# A nanobody against ubiquitin-related modifier 1, one side chain at a time

A glycine is the most distinctive residue of this site on the eukaryotic ubiquitin-related modifier 1 homolog. It follows a proline where a loop runs into a largely hydrophobic strand, and it has no side chain to cover its backbone.

The target sequence: MNSELEITLNFSGGAELLFGKIKLHTVKLPSQETWCMKKLLVWIKENLLKERPELFLQGGTVRPGILVLVNNADWELVGQLDYNLQNKDEIVFISTLHGG

The starting nanobody: EVQLVESGGGLVQAGDSLRLSCTASGRTSSIALSAWFRQAPGKEREFVSVINWDGGGTDYADSVRGRFSISADSAKNTVYLQMNSLKPEDTAVYYCAVFTVYRDDYGDPASTKLHWGQGTQVTVSS

In silico complex, binder last:
């Protein structure tokens, strides 16, 4: 039995600027807990986010204009904030941030 | 609402090229991203490529990186997927998707939606 969930987070489309320009993050989460997407977003804010949290999170969810993929599917198809993470999940955040 | 029509699919041999097109109509001014997904028989739909309309930034699934190229023609409200060096593993129904962002009076994103086309079949024979 694995004692940790290992997940991959990918930030692109400008979102990586909020994370020190690092696109790919492999993170390990304690598997004794239930990890839903909502809990993961809080964890990302507290542990990875370097600046400007309002450009990533709004109202307890991702900021509007961020496309979220879970294992190459739109997160709407798997329950958005209520999706329970599984080991080796790949989560992609593609931002529509603009320079203007 | 936004309506999407894909075209350009077909039957080709391994090593061949195809170019898919996706034309958007309706409320197209709110489109921020266009993407291609694909679904092989018996498998889940998977991400292929994305293009950001405001800066031209692109990204690709690792399985197609270096072989596929996404582009857009804003005058025609059309996004293209150029598929080179096709393999039997690329056989799938290819879906166009657009991500719309509706903005408030201050220009900030207020709501979003992902719209899907009907799909176009690509079959790559060995």
């Amino acid at each position: 039995m694995n004692s940790e969930l290992e997940i991959t987070l990918n930030f692109s489309g400008g979102a990586e600027l909020l994370f020190g320009k690092i696109k790919l993050h492999t993170v390990k989460l304690p598997s004794q807990e239930t990890w839903c997407m909502k809990k993961l977003l809080v964890w990302i804010k507290e542990n990875l986010l370097k600046e400007r949290p309002e450009l990533f999170l709004q109202g307890g969810t991702v900021r509007p204009g961020i496309l979220v993929l879970v294992n190459n599917a739109d997160w709407e198809l798997v329950g958005q904030l209520d999706y329970n993470l599984q080991n080796k999940d790949e989560i992609v955040f593609i931002s529509t941030l603009h320079g203007g | 609402e936004v309506q999407l029509v894909e075209s350009g699919g077909g039957l080709v041999q391994a090593g061949d090229s195809l170019r898919l097109s996706c034309t958007a109509s309706g409320r197209t001014s709110s489109i921020a991203l266009s993407a291609w997904f694909r679904q092989a028989p018996g498998k889940e739909r998977e991400f292929v490529s994305v293009i950001n309309w405001d800066g031209g930034g692109t990204d690709y699934a690792d399985s197609v990186r270096g072989r596929f190229s996404i582009s857009a023609d804003s005058a025609k409200n059309t996004v293209y997927l150029q598929m080179n060096s096709l393999k039997p593993e690329d056989t799938a129904v290819y879906y166009c998707a657009v991500f719309t962002v509706y903005r408030d009076d201050y220009g900030d994103p207020a709501s979003t939606k992902l719209h899907w086309g009907q799909g176009t079949q690509v079959t790559v024979s060995s």

All structures and outcomes here are computed, with binding predicted from a model's score for the interface and never measured. Numbering is sequential along each chain and follows no antibody scheme.

## Trial 1: D to M at position 59

Replacing D with M at position 59, in CDR2, improves the modelled interface, and this variant becomes the running best. The starting nanobody cannot be placed reliably on the target, whereas M59 now lies against target V92 and I94. These hydrophobic strand residues probably suit a flexible, nonpolar side chain better than a carboxylate, which is costly to strip of water.

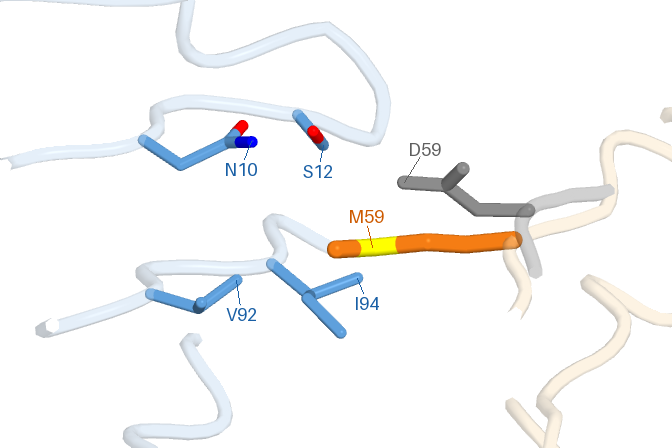
D to M at position 59, with the old side chain gray, the new one orange, and target N10, S12, V92 and I94 blue. Throughout, dashed lines are the polar contacts of just the one model drawn; some don't hold up in repeat predictions, and the text doesn't count them.

## Trial 2: L to W at position 33

With L to W at position 33, in CDR1, predicted affinity falls steeply, so leucine stays. L33 rests on target L67 and T96, but the tryptophan variant has no dependable binding mode. The indole is presumably too bulky for that space.

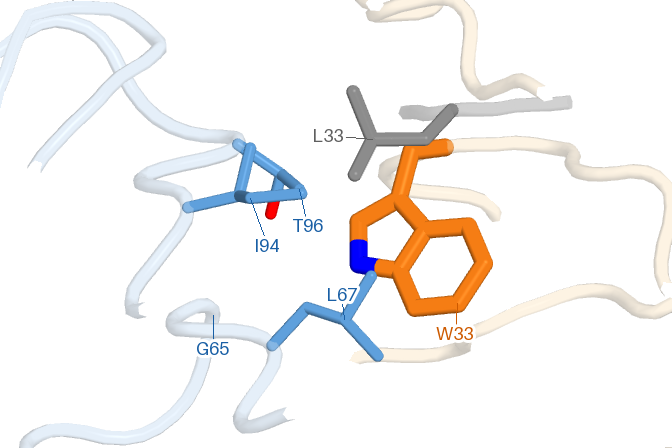
L to W at position 33, beside target G65, L67, I94 and T96.

## Trial 3: D to A at position 54

D to A at position 54, in CDR2, leaves the score essentially level and is not kept. Aspartate touches target G99 and hydrogen-bonds to its backbone, while alanine leans on target H98 instead. That hydrogen bond to the target's tail therefore seems dispensable.

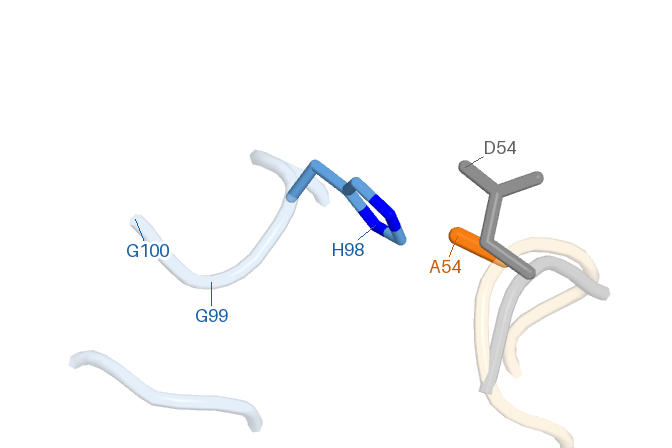
D to A at position 54, near target H98, G99 and G100.

## Trial 4: F to R at position 99

The variant with F to R at position 99, in CDR3, is inferior by the score, and the running best stands. The binder's F99 covers target G65, I66 and L67; with arginine, the docking becomes uncertain. A charged group is probably a poor match for this patch of backbone and aliphatic carbon.

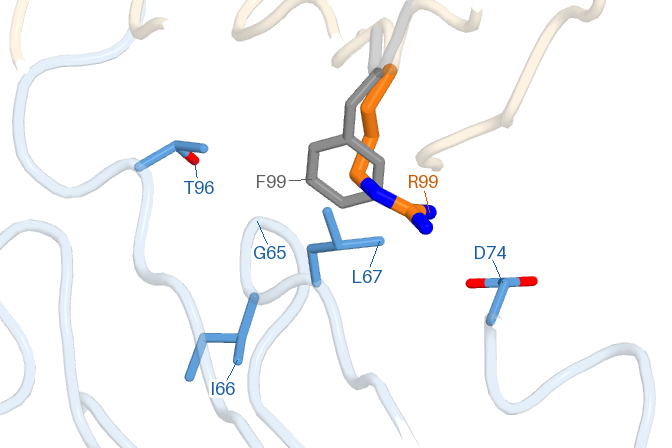
F to R at position 99, laid onto the earlier design's pose, with target G65, I66, L67, D74 and T96.

## Trial 5: F to G at position 99

F to G at position 99 makes the modelled interface deteriorate badly, and phenylalanine is retained. Glycine leaves nothing to lie across target G65, I66 and L67, and no trustworthy complex emerges. Lost packing is the likely cause, perhaps compounded by a looser CDR3.

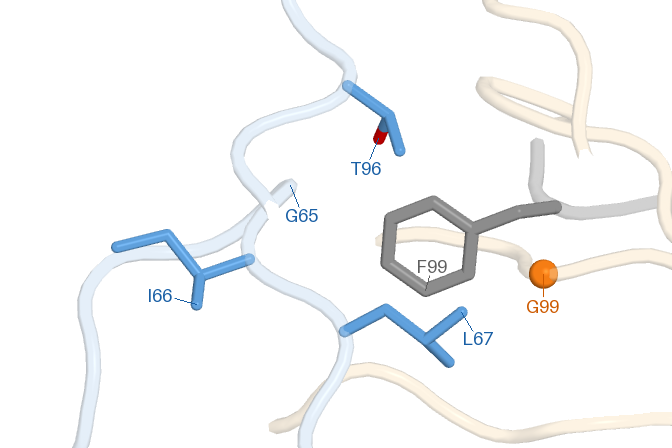
F to G at position 99, facing target G65, I66, L67 and T96.

## Trial 6: V to T at position 50

On changing V to T at position 50, in CDR2, predicted affinity rises, and T50 joins M59 in the running best. Both side chains only graze target I94, so the local contact does not explain the gain. Elsewhere, binder N52 gains a hydrogen bond to the backbone of target S95, and binder P109 meets target L97. Threonine, similar in shape but more polar, may let the nanobody settle a little differently.

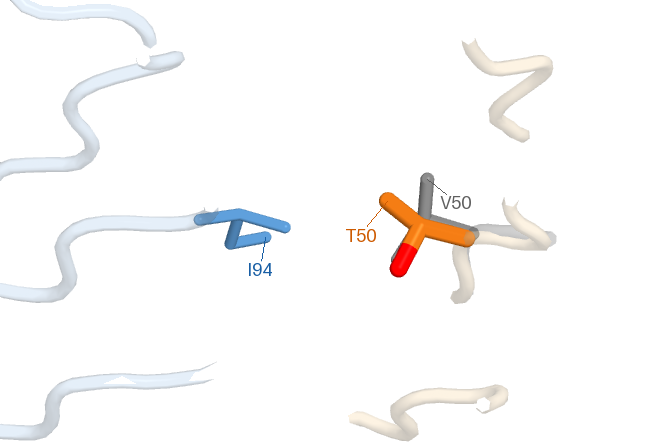
V to T at position 50, next to target I94.

## Trial 7: P to E at position 109

P to E at position 109, in CDR3, proves inferior by the score and is dropped. Proline sits against target P64 and L97. Glutamate keeps P64, packs against target R63 with a salt bridge, and hydrogen-bonds to the backbone of target G65, but it gives up L97. The exposed polar contacts apparently fail to repay the loss of proline's hydrophobic contact or its rigidity.

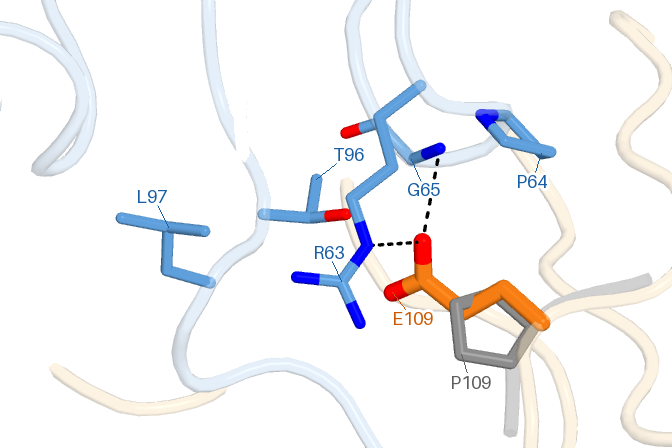
P to E at position 109, among target R63, P64, G65, T96 and L97.

## Trial 8: T to S at position 112

After T to S at position 112, in CDR3, the modelled interface improves, and serine is carried forward. Threonine simply touches target P64; serine does so too and adds a hydrogen bond to the backbone of target G65. Binder L114 also comes onto target L67. Removing the methyl group plausibly lets the hydroxyl reach the backbone and the loop draw closer.

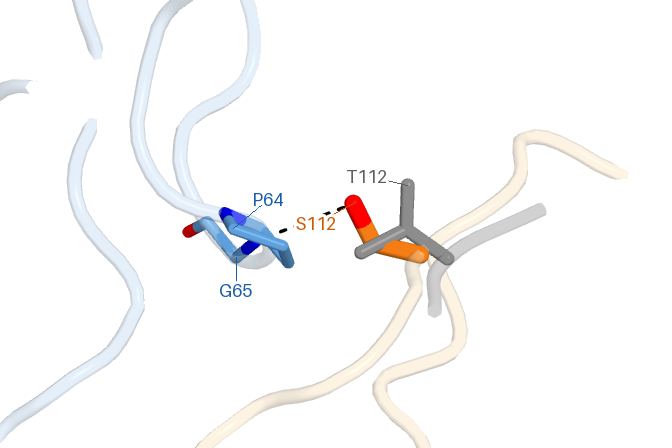
T to S at position 112, alongside target P64 and G65.

## Trial 9: F to Y at position 99

With F to Y at position 99, predicted affinity falls, leaving the running best as it is. Both rings contact target G65, I66, L67 and T96, and tyrosine adds hydrogen bonds to the backbone of G65 and I66. However, binder L114 loses target L67. Making room for the hydroxyl, and burying it, may cost more than those bonds return.

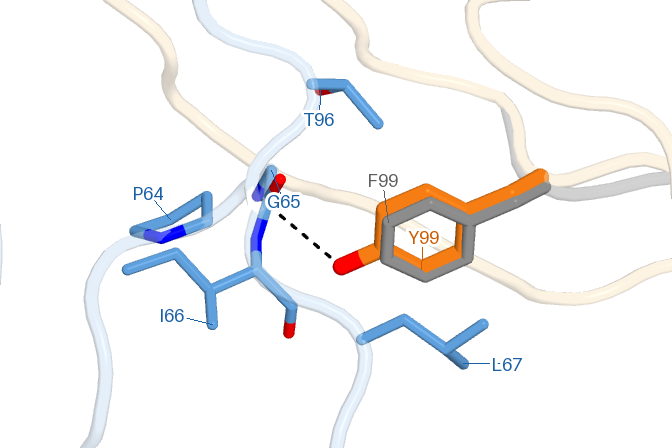
F to Y at position 99, with target P64, G65, I66, L67 and T96.

## Trial 10: A to G at position 32

A to G at position 32, in CDR1, makes no appreciable difference to the score, so alanine remains. Its methyl group rests on target T96, which glycine hardly reaches. This small contact appears to contribute little.

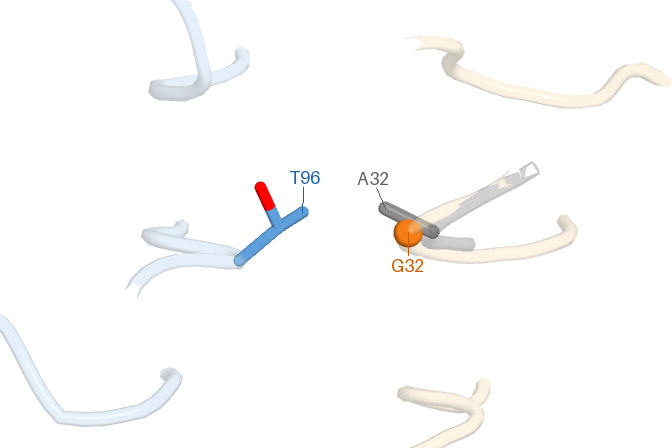
A to G at position 32, beside target T96.

## Trial 11: S to N at position 112

When S goes to N at position 112, predicted affinity holds steady, and serine is kept. Asparagine preserves both the contact with target P64 and the hydrogen bond to the backbone of target G65, although binder L114 slips off target L67. Either polar side chain seems adequate here. The result also suggests that losing the L114 contact with L67 cannot alone explain trial 9.

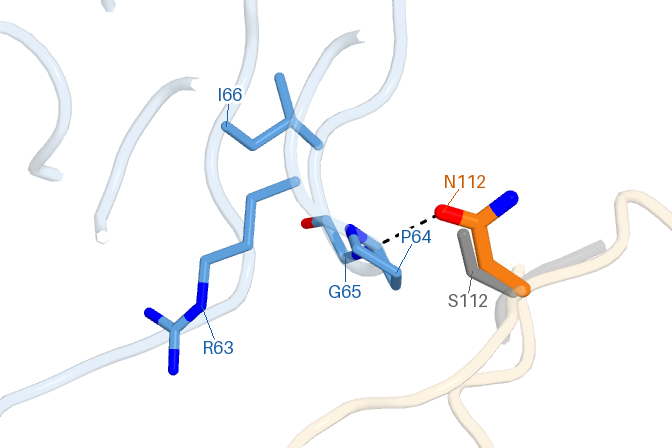
S to N at position 112, near target R63, P64, G65 and I66.

## Trial 12: F to G at position 99

F to G at position 99, now made alongside T50 and S112, is far inferior by the score and is discarded. Without the ring over target G65, I66, L67 and T96, the model cannot settle on a placement. The gains elsewhere evidently do not substitute for it.

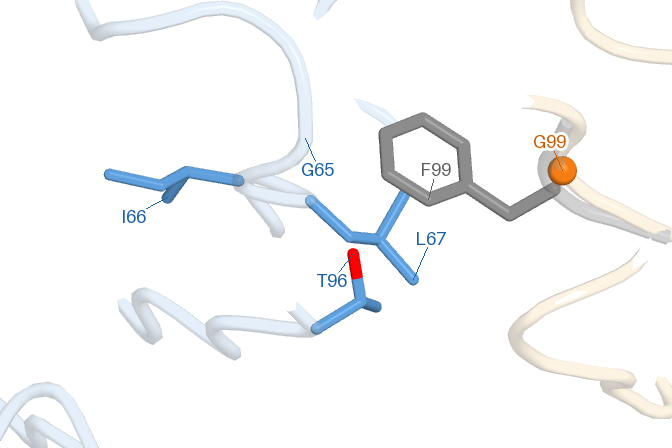
F to G at position 99, laid onto the earlier design's pose, with target G65, I66, L67 and T96.

## Trial 13: A to L at position 110

The replacement A to L at position 110, in CDR3, scores on a par with the running best and is not adopted. Either residue merely brushes target P64, so the extra hydrophobic bulk finds little to bury. Binder P109 loses target L97 without evident cost, which hints that trial 7 reflects more than that one contact.

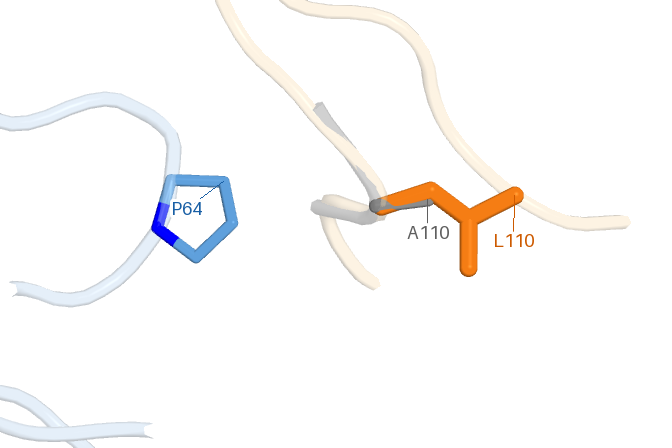
A to L at position 110, next to target P64.

## Trial 14: L to E at position 114

With L to E at position 114, in CDR3, the modelled interface deteriorates sharply, and leucine stays. L114 lies against target L67 and D74, whereas the glutamate variant yields no reliable complex. A carboxylate here would face both a hydrophobic side chain and another acid, a probable double penalty.

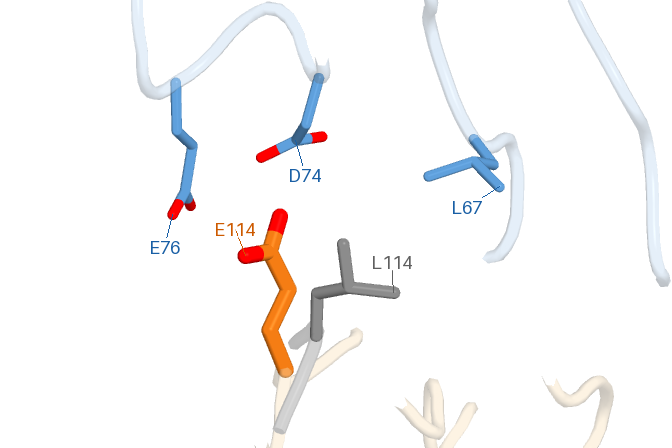
L to E at position 114, laid onto the earlier design's pose, with target L67, D74 and E76.

## Trial 15: F to I at position 99

F to I at position 99 brings a large fall in predicted affinity and is rejected. Isoleucine still reaches target G65 and L67 but misses I66 and T96. The effects spread: binder P109 and L114 lose target L97 and L67 respectively, binder F47 picks up target I94, and binder R103 approaches the like charge of target R63. Hydrophobicity alone seems insufficient, since a branched side chain cannot reproduce a broad, flat ring.

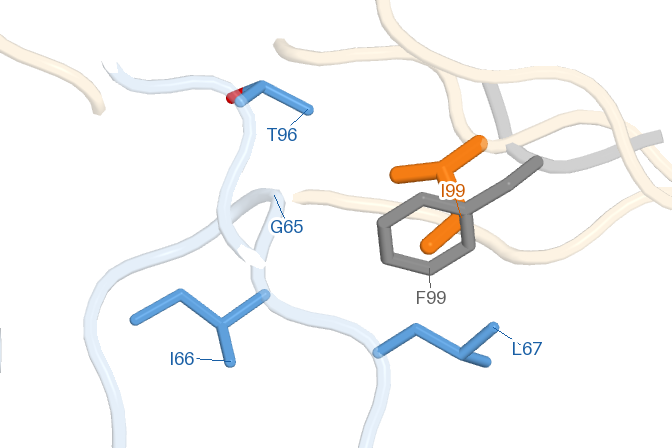
F to I at position 99, facing target G65, I66, L67 and T96.

## Trial 16: N to S at position 52

N to S at position 52, in CDR2, leaves the modelled interface about as good as before, and asparagine is retained. Serine makes no consistent contact, so the hydrogen bond to the backbone of target S95 disappears, and binder M59 loses target V92. The contacts do not explain why this costs so little.

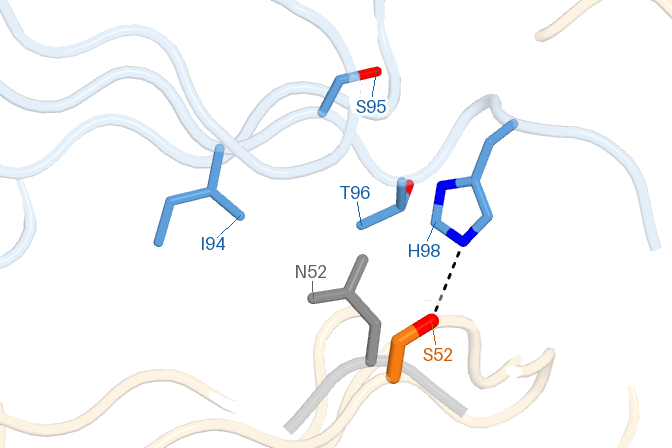
N to S at position 52, near target I94, S95, T96 and H98.

## What this target wants from a binder

The best design overall comes from trial 8 and is far superior to the start by the score. It carries D to M at position 59, V to T at position 50 and T to S at position 112.

Its sequence: EVQLVESGGGLVQAGDSLRLSCTASGRTSSIALSAWFRQAPGKEREFVSTINWDGGGTMYADSVRGRFSISADSAKNTVYLQMNSLKPEDTAVYYCAVFTVYRDDYGDPASSKLHWGQGTQVTVSS

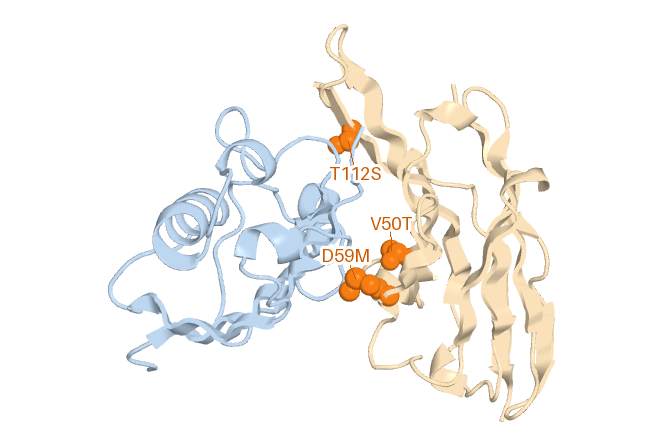
The final complex, with the target pale blue, the binder pale orange and the side chains that differ from the start as orange spheres.

The predictions favor a hydrophobic core built around binder F99, spread over target G65, I66, L67 and T96. Phenylalanine outranks every alternative tried, with tyrosine and arginine costing less than isoleucine or glycine. Around it, they favor leucine at 114 against target L67 and D74, leucine at 33 against target T96, and methionine at 59 on target V92 and I94. Framework residues F37 and F47 cover target L69, and F47 makes a backbone hydrogen bond with target N72, though neither position is varied.

At the target's P64 and G65 loop, the model prefers proline to glutamate at binder position 109, and a small polar residue at 112 that can bond to the backbone. Threonine is preferred to valine at 50, while positions 32, 52, 54 and 110 tolerate the replacements tried.

The predictions argue against acidic side chains at 59, 109 and 114, tryptophan's bulk at 33, and trading a well-fitted nonpolar residue for extra hydrogen bonds or a salt bridge.